Biochemist: The target is a universal stress protein from Halegenticoccus, with the sequence MDRLLVVVDESDASVRLLREAGEIAGGLGVGVVVFALLDDDAAREELDGLWNHAGTNDSRRPETAEELVQAVAERLGDQVLGSRGVEYLARGEIVGATSPSDRIIEVVESNGCDHVFVPGARRSPTGKALFGDTAQSVLLNFDGYVTVAVDDEA

The starting design is a 72-residue minibinder: MKLYPNSLFSEEQAREFLRHLNVFLPVLEKKKEKFTLHFIINKKSGKVLAVAKFEGGTIIVYPFTLKKKKKN

Predicted complex (target, then binder):
């Protein structure tokens, strides 16, 4: 079974990627893995952004960073994929010693995914597009299809 | 740049790939619309199809071939 995996972060690109993946998954009859992955050093600030972006107002706020990142993945999957009837698995992780791209590729391979969607390209103030290290590493090292969202500078 | 041991790209192919992206991306950015880039890569032949899909529905395609394999 081939699944799609979407890496989500605090950007609007994550919603666009989930929407595109949901359309493809629905057409193919396959599931989506929604993967929220944050590195340890930036986890709290980025999690607050993700929580607010997910748009949930009346749910209990998770107590730990690990619970929060999992809850964000669940909320985004529910809002974007659940409304379309697309089956999904939400997974939130805080990565410590491993690089984010190493972990993304491990999760993609262990879940049998052949298409990964990553945020992480954006334009600099001078207009040049910049691939982040994570997106570039996934693009060069994953043996499968890759989709990258390109947004204005955050 | 880091290549994993099981990557099908050589270092030269990876650098060539990134050079093509540096040519293609500025063209796309002139539209001032958000877009996604989809990559379809035949690692045996080195053929790559980069497809940009814009929010307004425009699709721009950039095919290229990585040339490093020659009989090697």
């Amino acid at each position: 079974m081939d699944r799609l995996l979407v890496v989500v972060d605090e950007s609007d690109a994550s919603v666009r990627l989930l929407r595109e993946a949901g359309e493809i998954a629905g057409g193919l009859g396959v599931g989506v893995v929604v993967f929220a992955l944050l590195d340890d050093d930036a986890a709290r600030e980025e999690l607050d952004g993700l929580w607010n972006h997910a748009g949930t107002n009346d749910s209990r706020r998770p107590e730990t960073a690990e619970e929060l990142v999992q809850a964000v993945a669940e909320r985004l999957g529910d809002q974007v994929l659940g409304s379309r009837g697309v089956e999904y698995l939400a997974r939130g992780e805080i990565v410590g010693a491993t690089s984010p791209s190493d972990r993304i590729i491990e999760v993609v391979e262990s879940n049998g995914c052949d298409h990964v969607f990553v945020p992480g390209a954006r334009r600099s103030p001078t207009g040049k597009a910049l691939f982040g290290d994570t997106a570039q590493s996934v693009l060069l090292n994953f043996d499968g299809y890759v989709t990258v969202a390109v947004d204005d500078e955050a | 740049m880091k290549l994993y041991p099981n990557s099908l790209f050589s270092e030269e192919q990876a650098r060539e790939f990134l050079r093509h992206l540096n040519v293609f991306l500025p063209v796309l950015e002139k539209k001032k619309e958000k877009f996604t880039l989809h990559f379809i890569i035949n690692k045996k032949s080195g053929k790559v199809l980069a497809v940009a899909k814009f929010e307004g529905g425009t699709i721009i395609v950039y095919p290229f071939t990585l040339k490093k394999k020659k009989k090697n």

How does it sit?

Structural biologist: Every structure here is modeled, and each verdict on binding is a prediction from a computed interface, not a measurement. The binder's first strand pairs with the target's through backbone hydrogen bonds, binder F35, L37 and F39 facing target V150, V148 and V146. Its first helix covers target F131, Q136, L139 and L140. Its N-terminal loop gathers around target L140 and N141, with binder Y4 hydrogen-bonded to target D102.

Biochemist: What comes of L to I at position 3 with F to G at position 35?

Structural biologist: Predicted binding is sharply reduced, and no reliable pose emerges. Binder L3 lay against target L140, and F35 against target V150. Glycine removes the ring and may loosen the strand, though either substitution could be responsible.

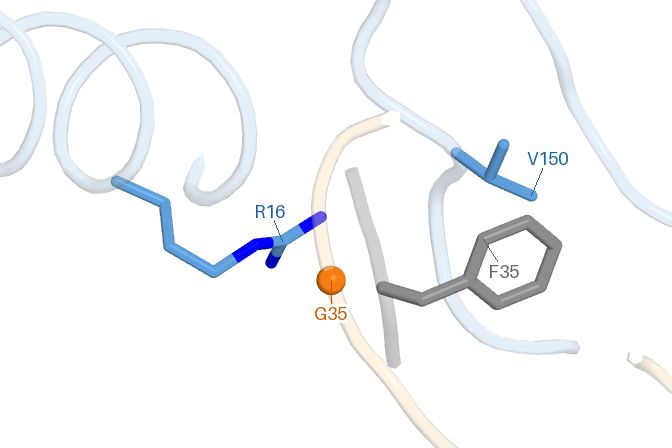
F to G at position 35 near target R16 and V150, with the old side chain gray, the new one orange and target residues blue. The close-ups each come from a single predicted structure, whose polar contacts are dashed; only those that persist from model to model count as bonds in the text.

Biochemist: And Y to F at position 4, A to R at 14 and L to A at 25?

Structural biologist: The predicted effect is negative. In the helix, the new R14 hydrogen-bonds to target N141, and A25 meets target L130. But F4 only grazes target E109, and the binder's first four residues lose their hold on target D102, L140 and N141, which probably outweighs the gains.

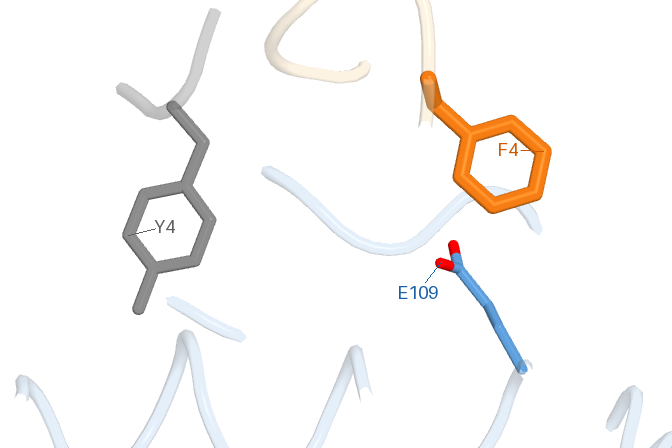
Y to F at position 4 near target E109, the old binder overlaid on the new pose.

Biochemist: L to V at position 3 with Y to E at 4?

Structural biologist: Predicted affinity falls steeply, leaving no dependable placement. Valine has less reach toward target L140, and glutamate would bring a negative charge near target D102, a plausible repulsion.

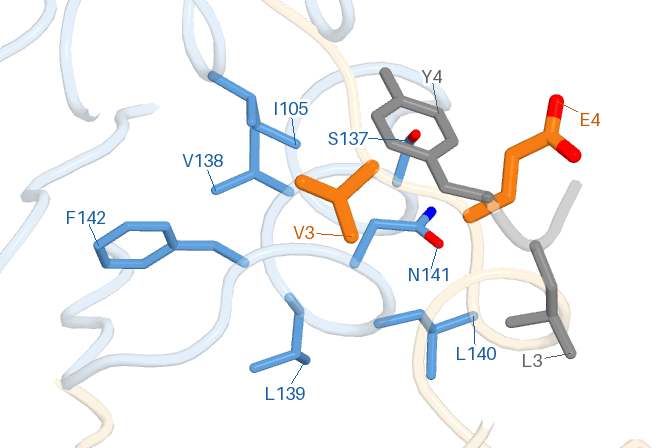
The substitutions at 3 and 4 on the baseline pose, near target I105, L140 and N141.

Biochemist: Y to F at position 4, A to L at 50 and V to I at 61?

Structural biologist: This variant is inferior by the score. Binder F4 still rests on target D102, I105 and N141 but lacks the hydroxyl to bond with D102, and binder L3 leaves target L140. Positions 50 and 61, in later strands, make no stable target contact before or after.

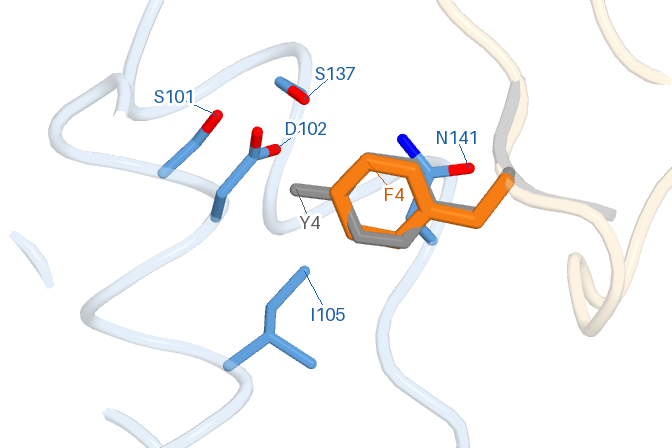
Y to F at position 4 beside target D102, I105 and N141.

Biochemist: S to G at position 7, L to I at 37 and F to L at 39?

Structural biologist: These are predicted to be strongly deleterious, and the docking becomes uncertain. Binder S7 bonded to the backbone of target L140, while F39 covered target F131 and L139. Losing both hydroxyl and ring may undermine loop and strand together.

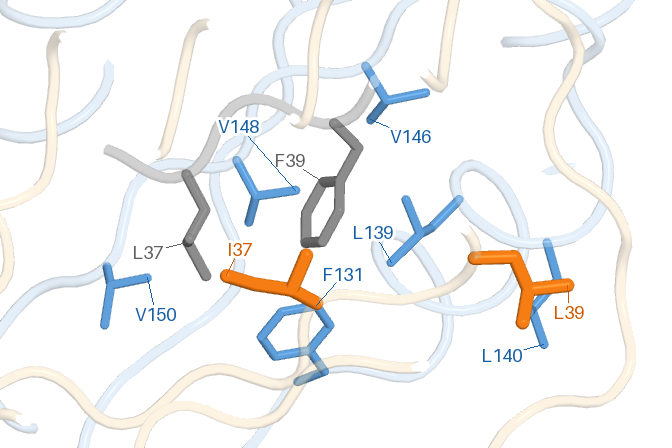
The substitutions at 37 and 39 on the baseline pose, near target F131, L139 and V148.

Biochemist: Y to F at position 4, K to P at 34 and F to P at 35?

Structural biologist: The predicted effect is strongly negative, with no trustworthy pose. Proline lacks an amide hydrogen, so at binder position 35 it probably disrupts pairing with target V150, though it is not tested alone.

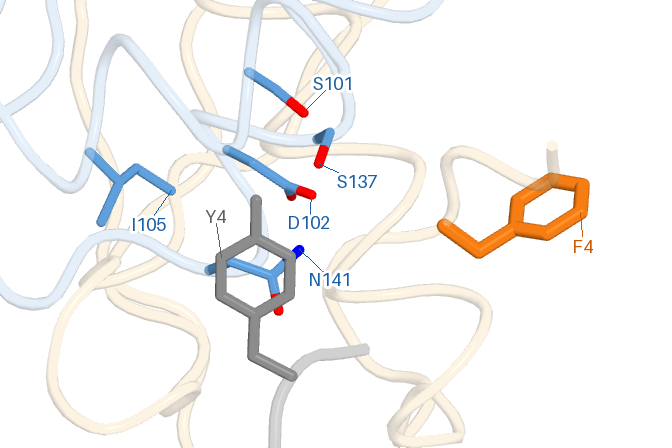
Y to F at position 4 on the baseline pose, near target D102 and N141.

Biochemist: F to W at position 35 with F to Y at 39?

Structural biologist: Predicted affinity drops a long way, and the binder finds no convincing position. Tryptophan may crowd target V150, and tyrosine would add a hydroxyl beside nonpolar target F131 and L139.

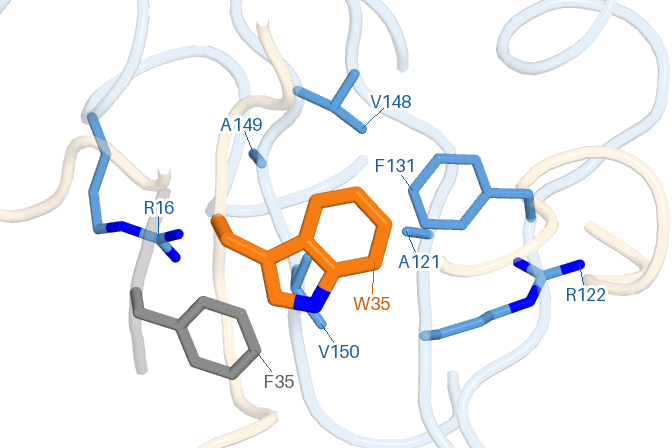
F to W at position 35 on the baseline pose, near target R16, F131 and V150.

Biochemist: K to H at position 2 with L to K at 3?

Structural biologist: Predicted binding is reduced. Neither new residue stays on the target, binder M1 leaves target L140, and Y4 loses bonds to target D102 and N141. Binder E29 gains a salt bridge to target R123, apparently too little to offset the detached loop.

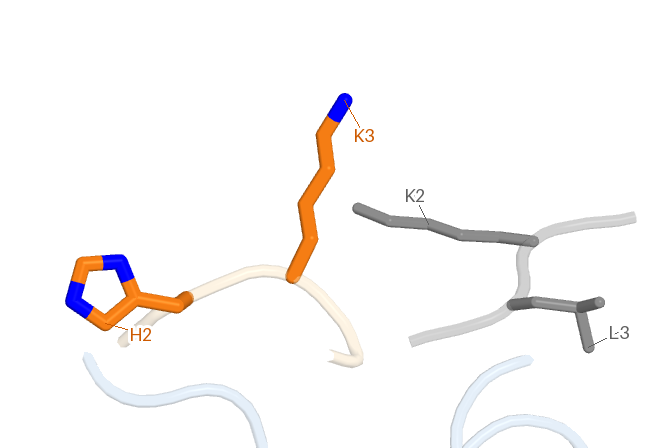
The substitutions at 2 and 3, the old binder overlaid on the new pose, with no target residue close enough to draw.

Biochemist: L to P at position 8 with K to P at 34?

Structural biologist: Predicted affinity rises, making this the baseline. Binder L8 only brushed target D143, whereas P8 sits against N141, F142 and D143. Just before the strand, P34 contacts target R16 and D152 without lysine's positive charge beside that arginine. Closer packing and less repulsion may both help, although binder F35 loses its bond to R16.

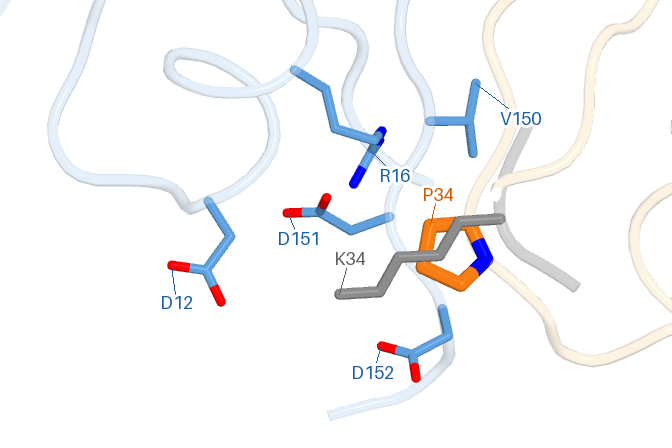
K to P at position 34 beside target R16 and D152.

Biochemist: S to I at position 7, P to H at 8 and L to V at 37?

Structural biologist: The variant is far inferior by the score, and its pose is unresolved. It gives up the serine that bonded to target L140 and the closely packed proline, and valine may fall short of target F131, which binder L37 reached.

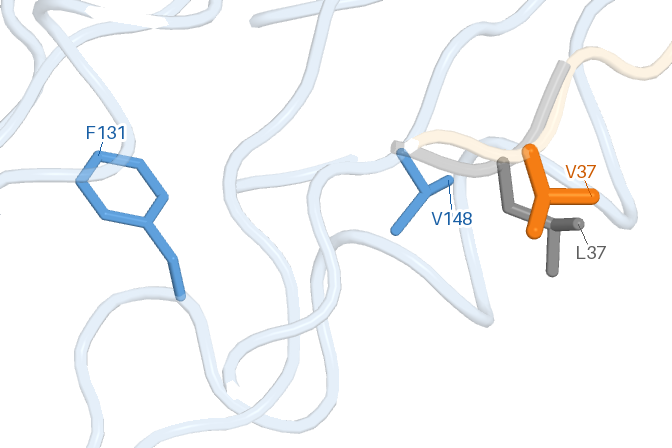
L to V at position 37 near target F131 and V148.

Biochemist: L to V at position 3, F to L at 9 and F to H at 35?

Structural biologist: Together they are predicted to be highly deleterious, yielding no credible complex. Two loop residues on target L140 shrink while a more polar ring faces target V150, and their shares cannot be separated.

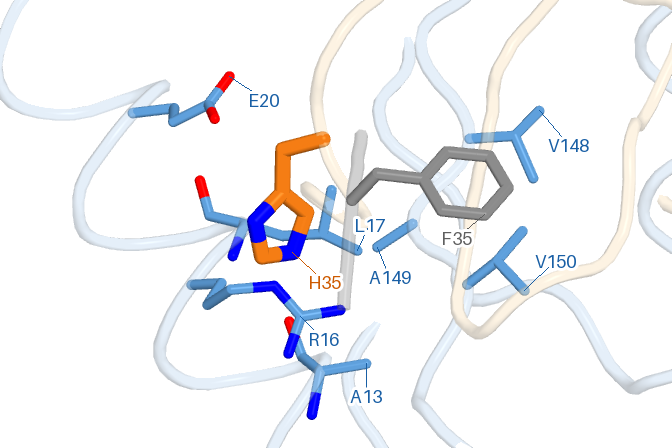
F to H at position 35 on the baseline pose, near target R16 and V150.

Biochemist: M to E at position 1 with L to V at 21?

Structural biologist: Predicted binding is greatly reduced, without a settled pose. Binder M1 touched target L140, and helical L21 touched target L130 and F131. A charge and a shorter side chain plausibly suit these greasy surfaces less well.

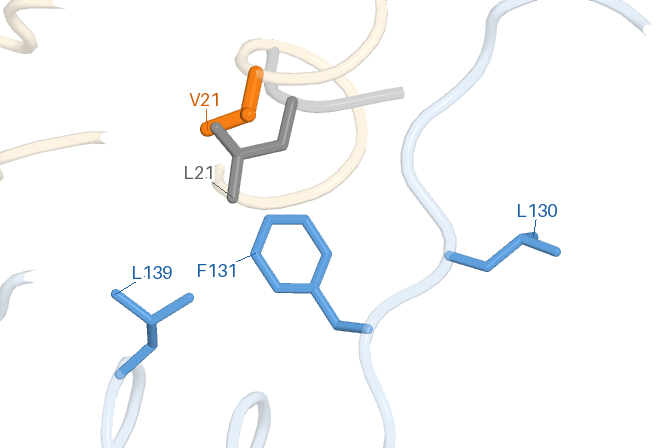
L to V at position 21 near target L130, F131 and L139.

Biochemist: P to L at position 8 with L to Y at 25?

Structural biologist: The predicted effect is heavily negative, and placement is unreliable. The starting design docks with leucine at 8, so that reversal seems an incomplete explanation. Tyrosine may be too bulky where binder L25 met target L130 and F131.

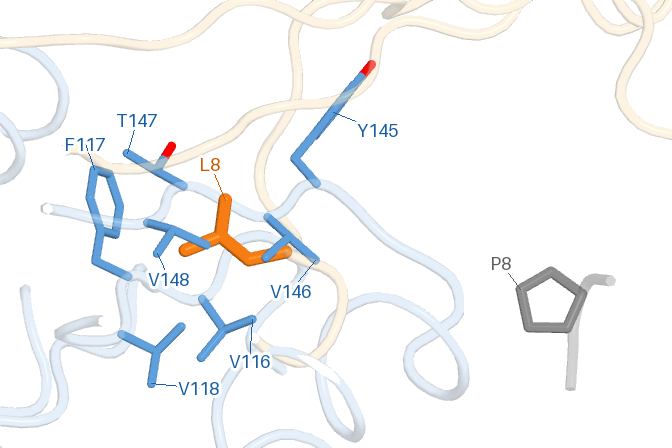
P to L at position 8 on the baseline pose, with target Y145, V146 and T147.

Biochemist: P to W at position 26, L to S at 37 and H to M at 38?

Structural biologist: Predicted affinity plunges, and no clear pose remains. Binder P26 had no lasting target contact, but serine gives up leucine's packing on target F131, and methionine cannot reproduce histidine's hydrogen bonds to target E20 and T147.

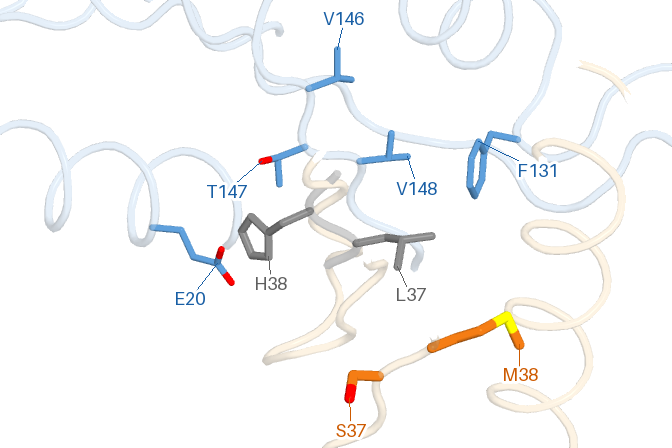
The substitutions at 37 and 38 on the baseline pose, near target E20, F131 and T147.

Biochemist: Y to F at position 4 with F to H at 35?

Structural biologist: This pair is far inferior by the score. Binder H35 keeps the pairing and packing with target V150, but F4 loses target D102 and I105, and the binder's helix withdraws from target L130. Intact strand pairing apparently is not enough.

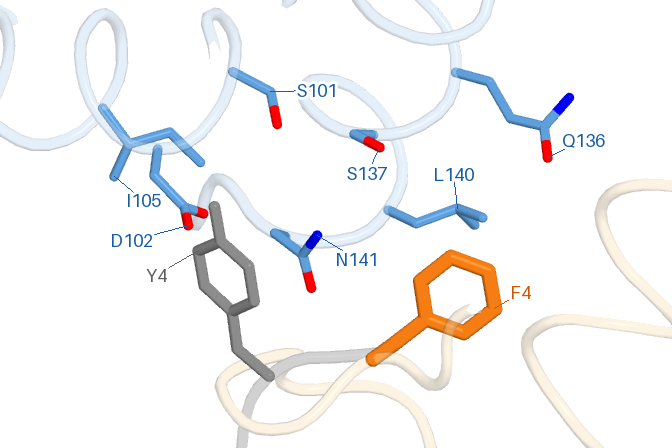
Y to F at position 4 near target D102, L140 and N141.

Biochemist: P to K at position 5 with T to I at 36?

Structural biologist: Predicted binding is improved, and both enter the baseline. Binder I36 loses threonine's hydrogen bond to target E20 but packs against R16 as well as E20 and A149, while binder K53 gains a salt bridge to E20. Isoleucine suits a strand and may cover this surface better. Position 5 stays off the target, though it could contribute indirectly.

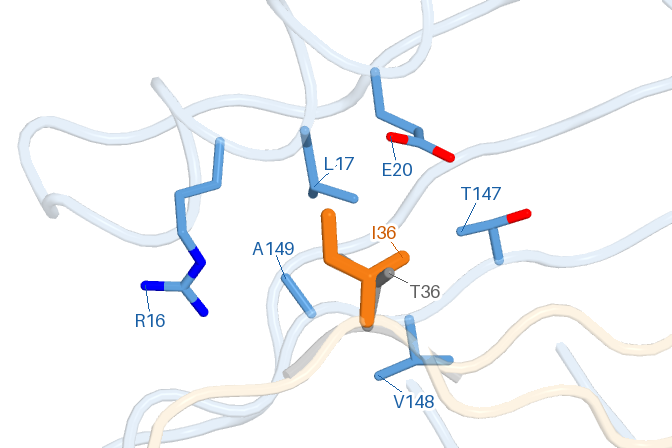
T to I at position 36 beside target R16, E20 and A149.

Biochemist: L to H at position 37 with I to R at 40?

Structural biologist: Predicted affinity falls. Binder H37 still pairs with target V148 but no longer touches F131. The lost nonpolar contact may matter more than binder R40's closer packing on target Y145.

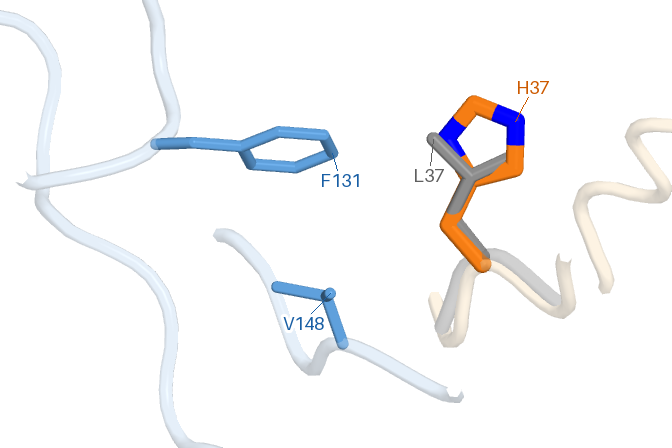
L to H at position 37 near target F131 and V148.

Biochemist: F to L at position 9, F to L at 17 and A to I at 50?

Structural biologist: These are predicted to be beneficial, and the baseline takes all three. Binder L9 retains target L140, helical L17 keeps target L139 but releases L140, and I50 remains off the interface. Binder F39 gains target V148, hinting at repacking, but the contacts do not clearly explain the improvement.

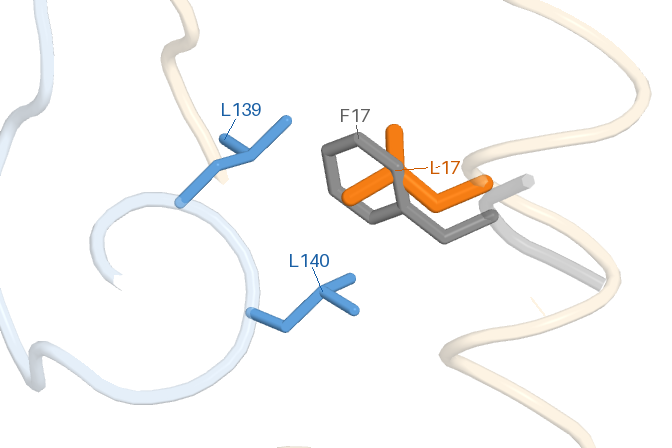
F to L at position 17 beside target L139 and L140.

Biochemist: Y to Q at position 4 with E to Q at 29?

Structural biologist: Predicted binding is essentially unchanged, so the baseline stays. Binder Q4 loses target I105 but keeps the hydrogen bonds to D102 and N141, suggesting that they matter more than the ring. Helical Q29 leaves target R122, and binder K2 loses its bonds to target S99 and D102.

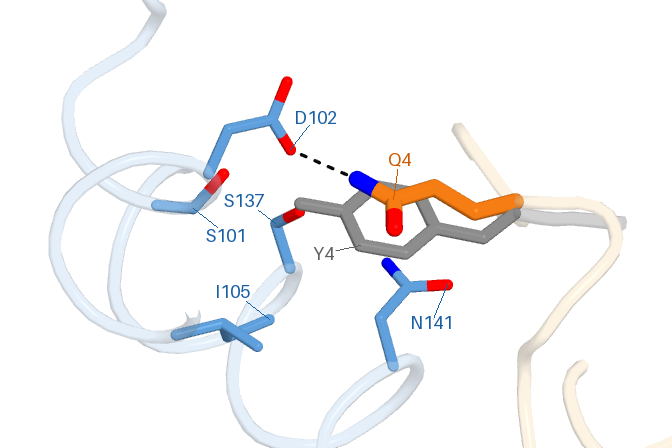
Y to Q at position 4 beside target D102, I105 and N141.

Biochemist: Which design comes out best?

Structural biologist: The one carrying K5, P8, L9, L17, P34, I36 and I50. It is far superior to the start by the score, with a confidently predicted interface: MKLYKNSPLSEEQARELLRHLNVFLPVLEKKKEPFILHFIINKKSGKVLIVAKFEGGTIIVYPFTLKKKKKN

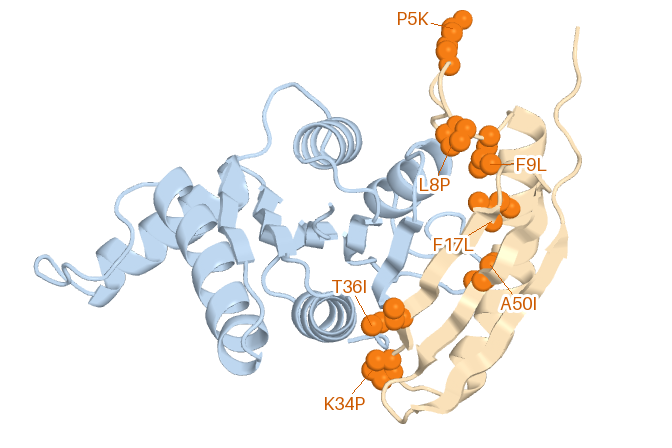
The final complex, target pale blue and binder pale orange, with side chains that differ from the start as orange spheres.

Biochemist: What does this target want from a binder?

Structural biologist: Substitutions came in groups, so individual preferences are inferences. The predictions favor a strand paired with target V146 to V150, with F35, L37 and F39 supplying nonpolar packing, I36 covering target R16 and A149, and H38 bonding to target E20 and T147. They favor helix leucines at 17, 18, 21 and 25 over target L130, F131, L139 and L140.

In the binder's loops, they favor nonpolar residues at 1, 3 and 9 and serine at 7 around target L140, prolines at 8 and 34, and a hydrogen-bond donor at 4, tyrosine or glutamine, for target D102. They disfavor phenylalanine or glutamate at 4, charges at 1 or 3, replacing F35 or F39, and shortening L37 or making it polar.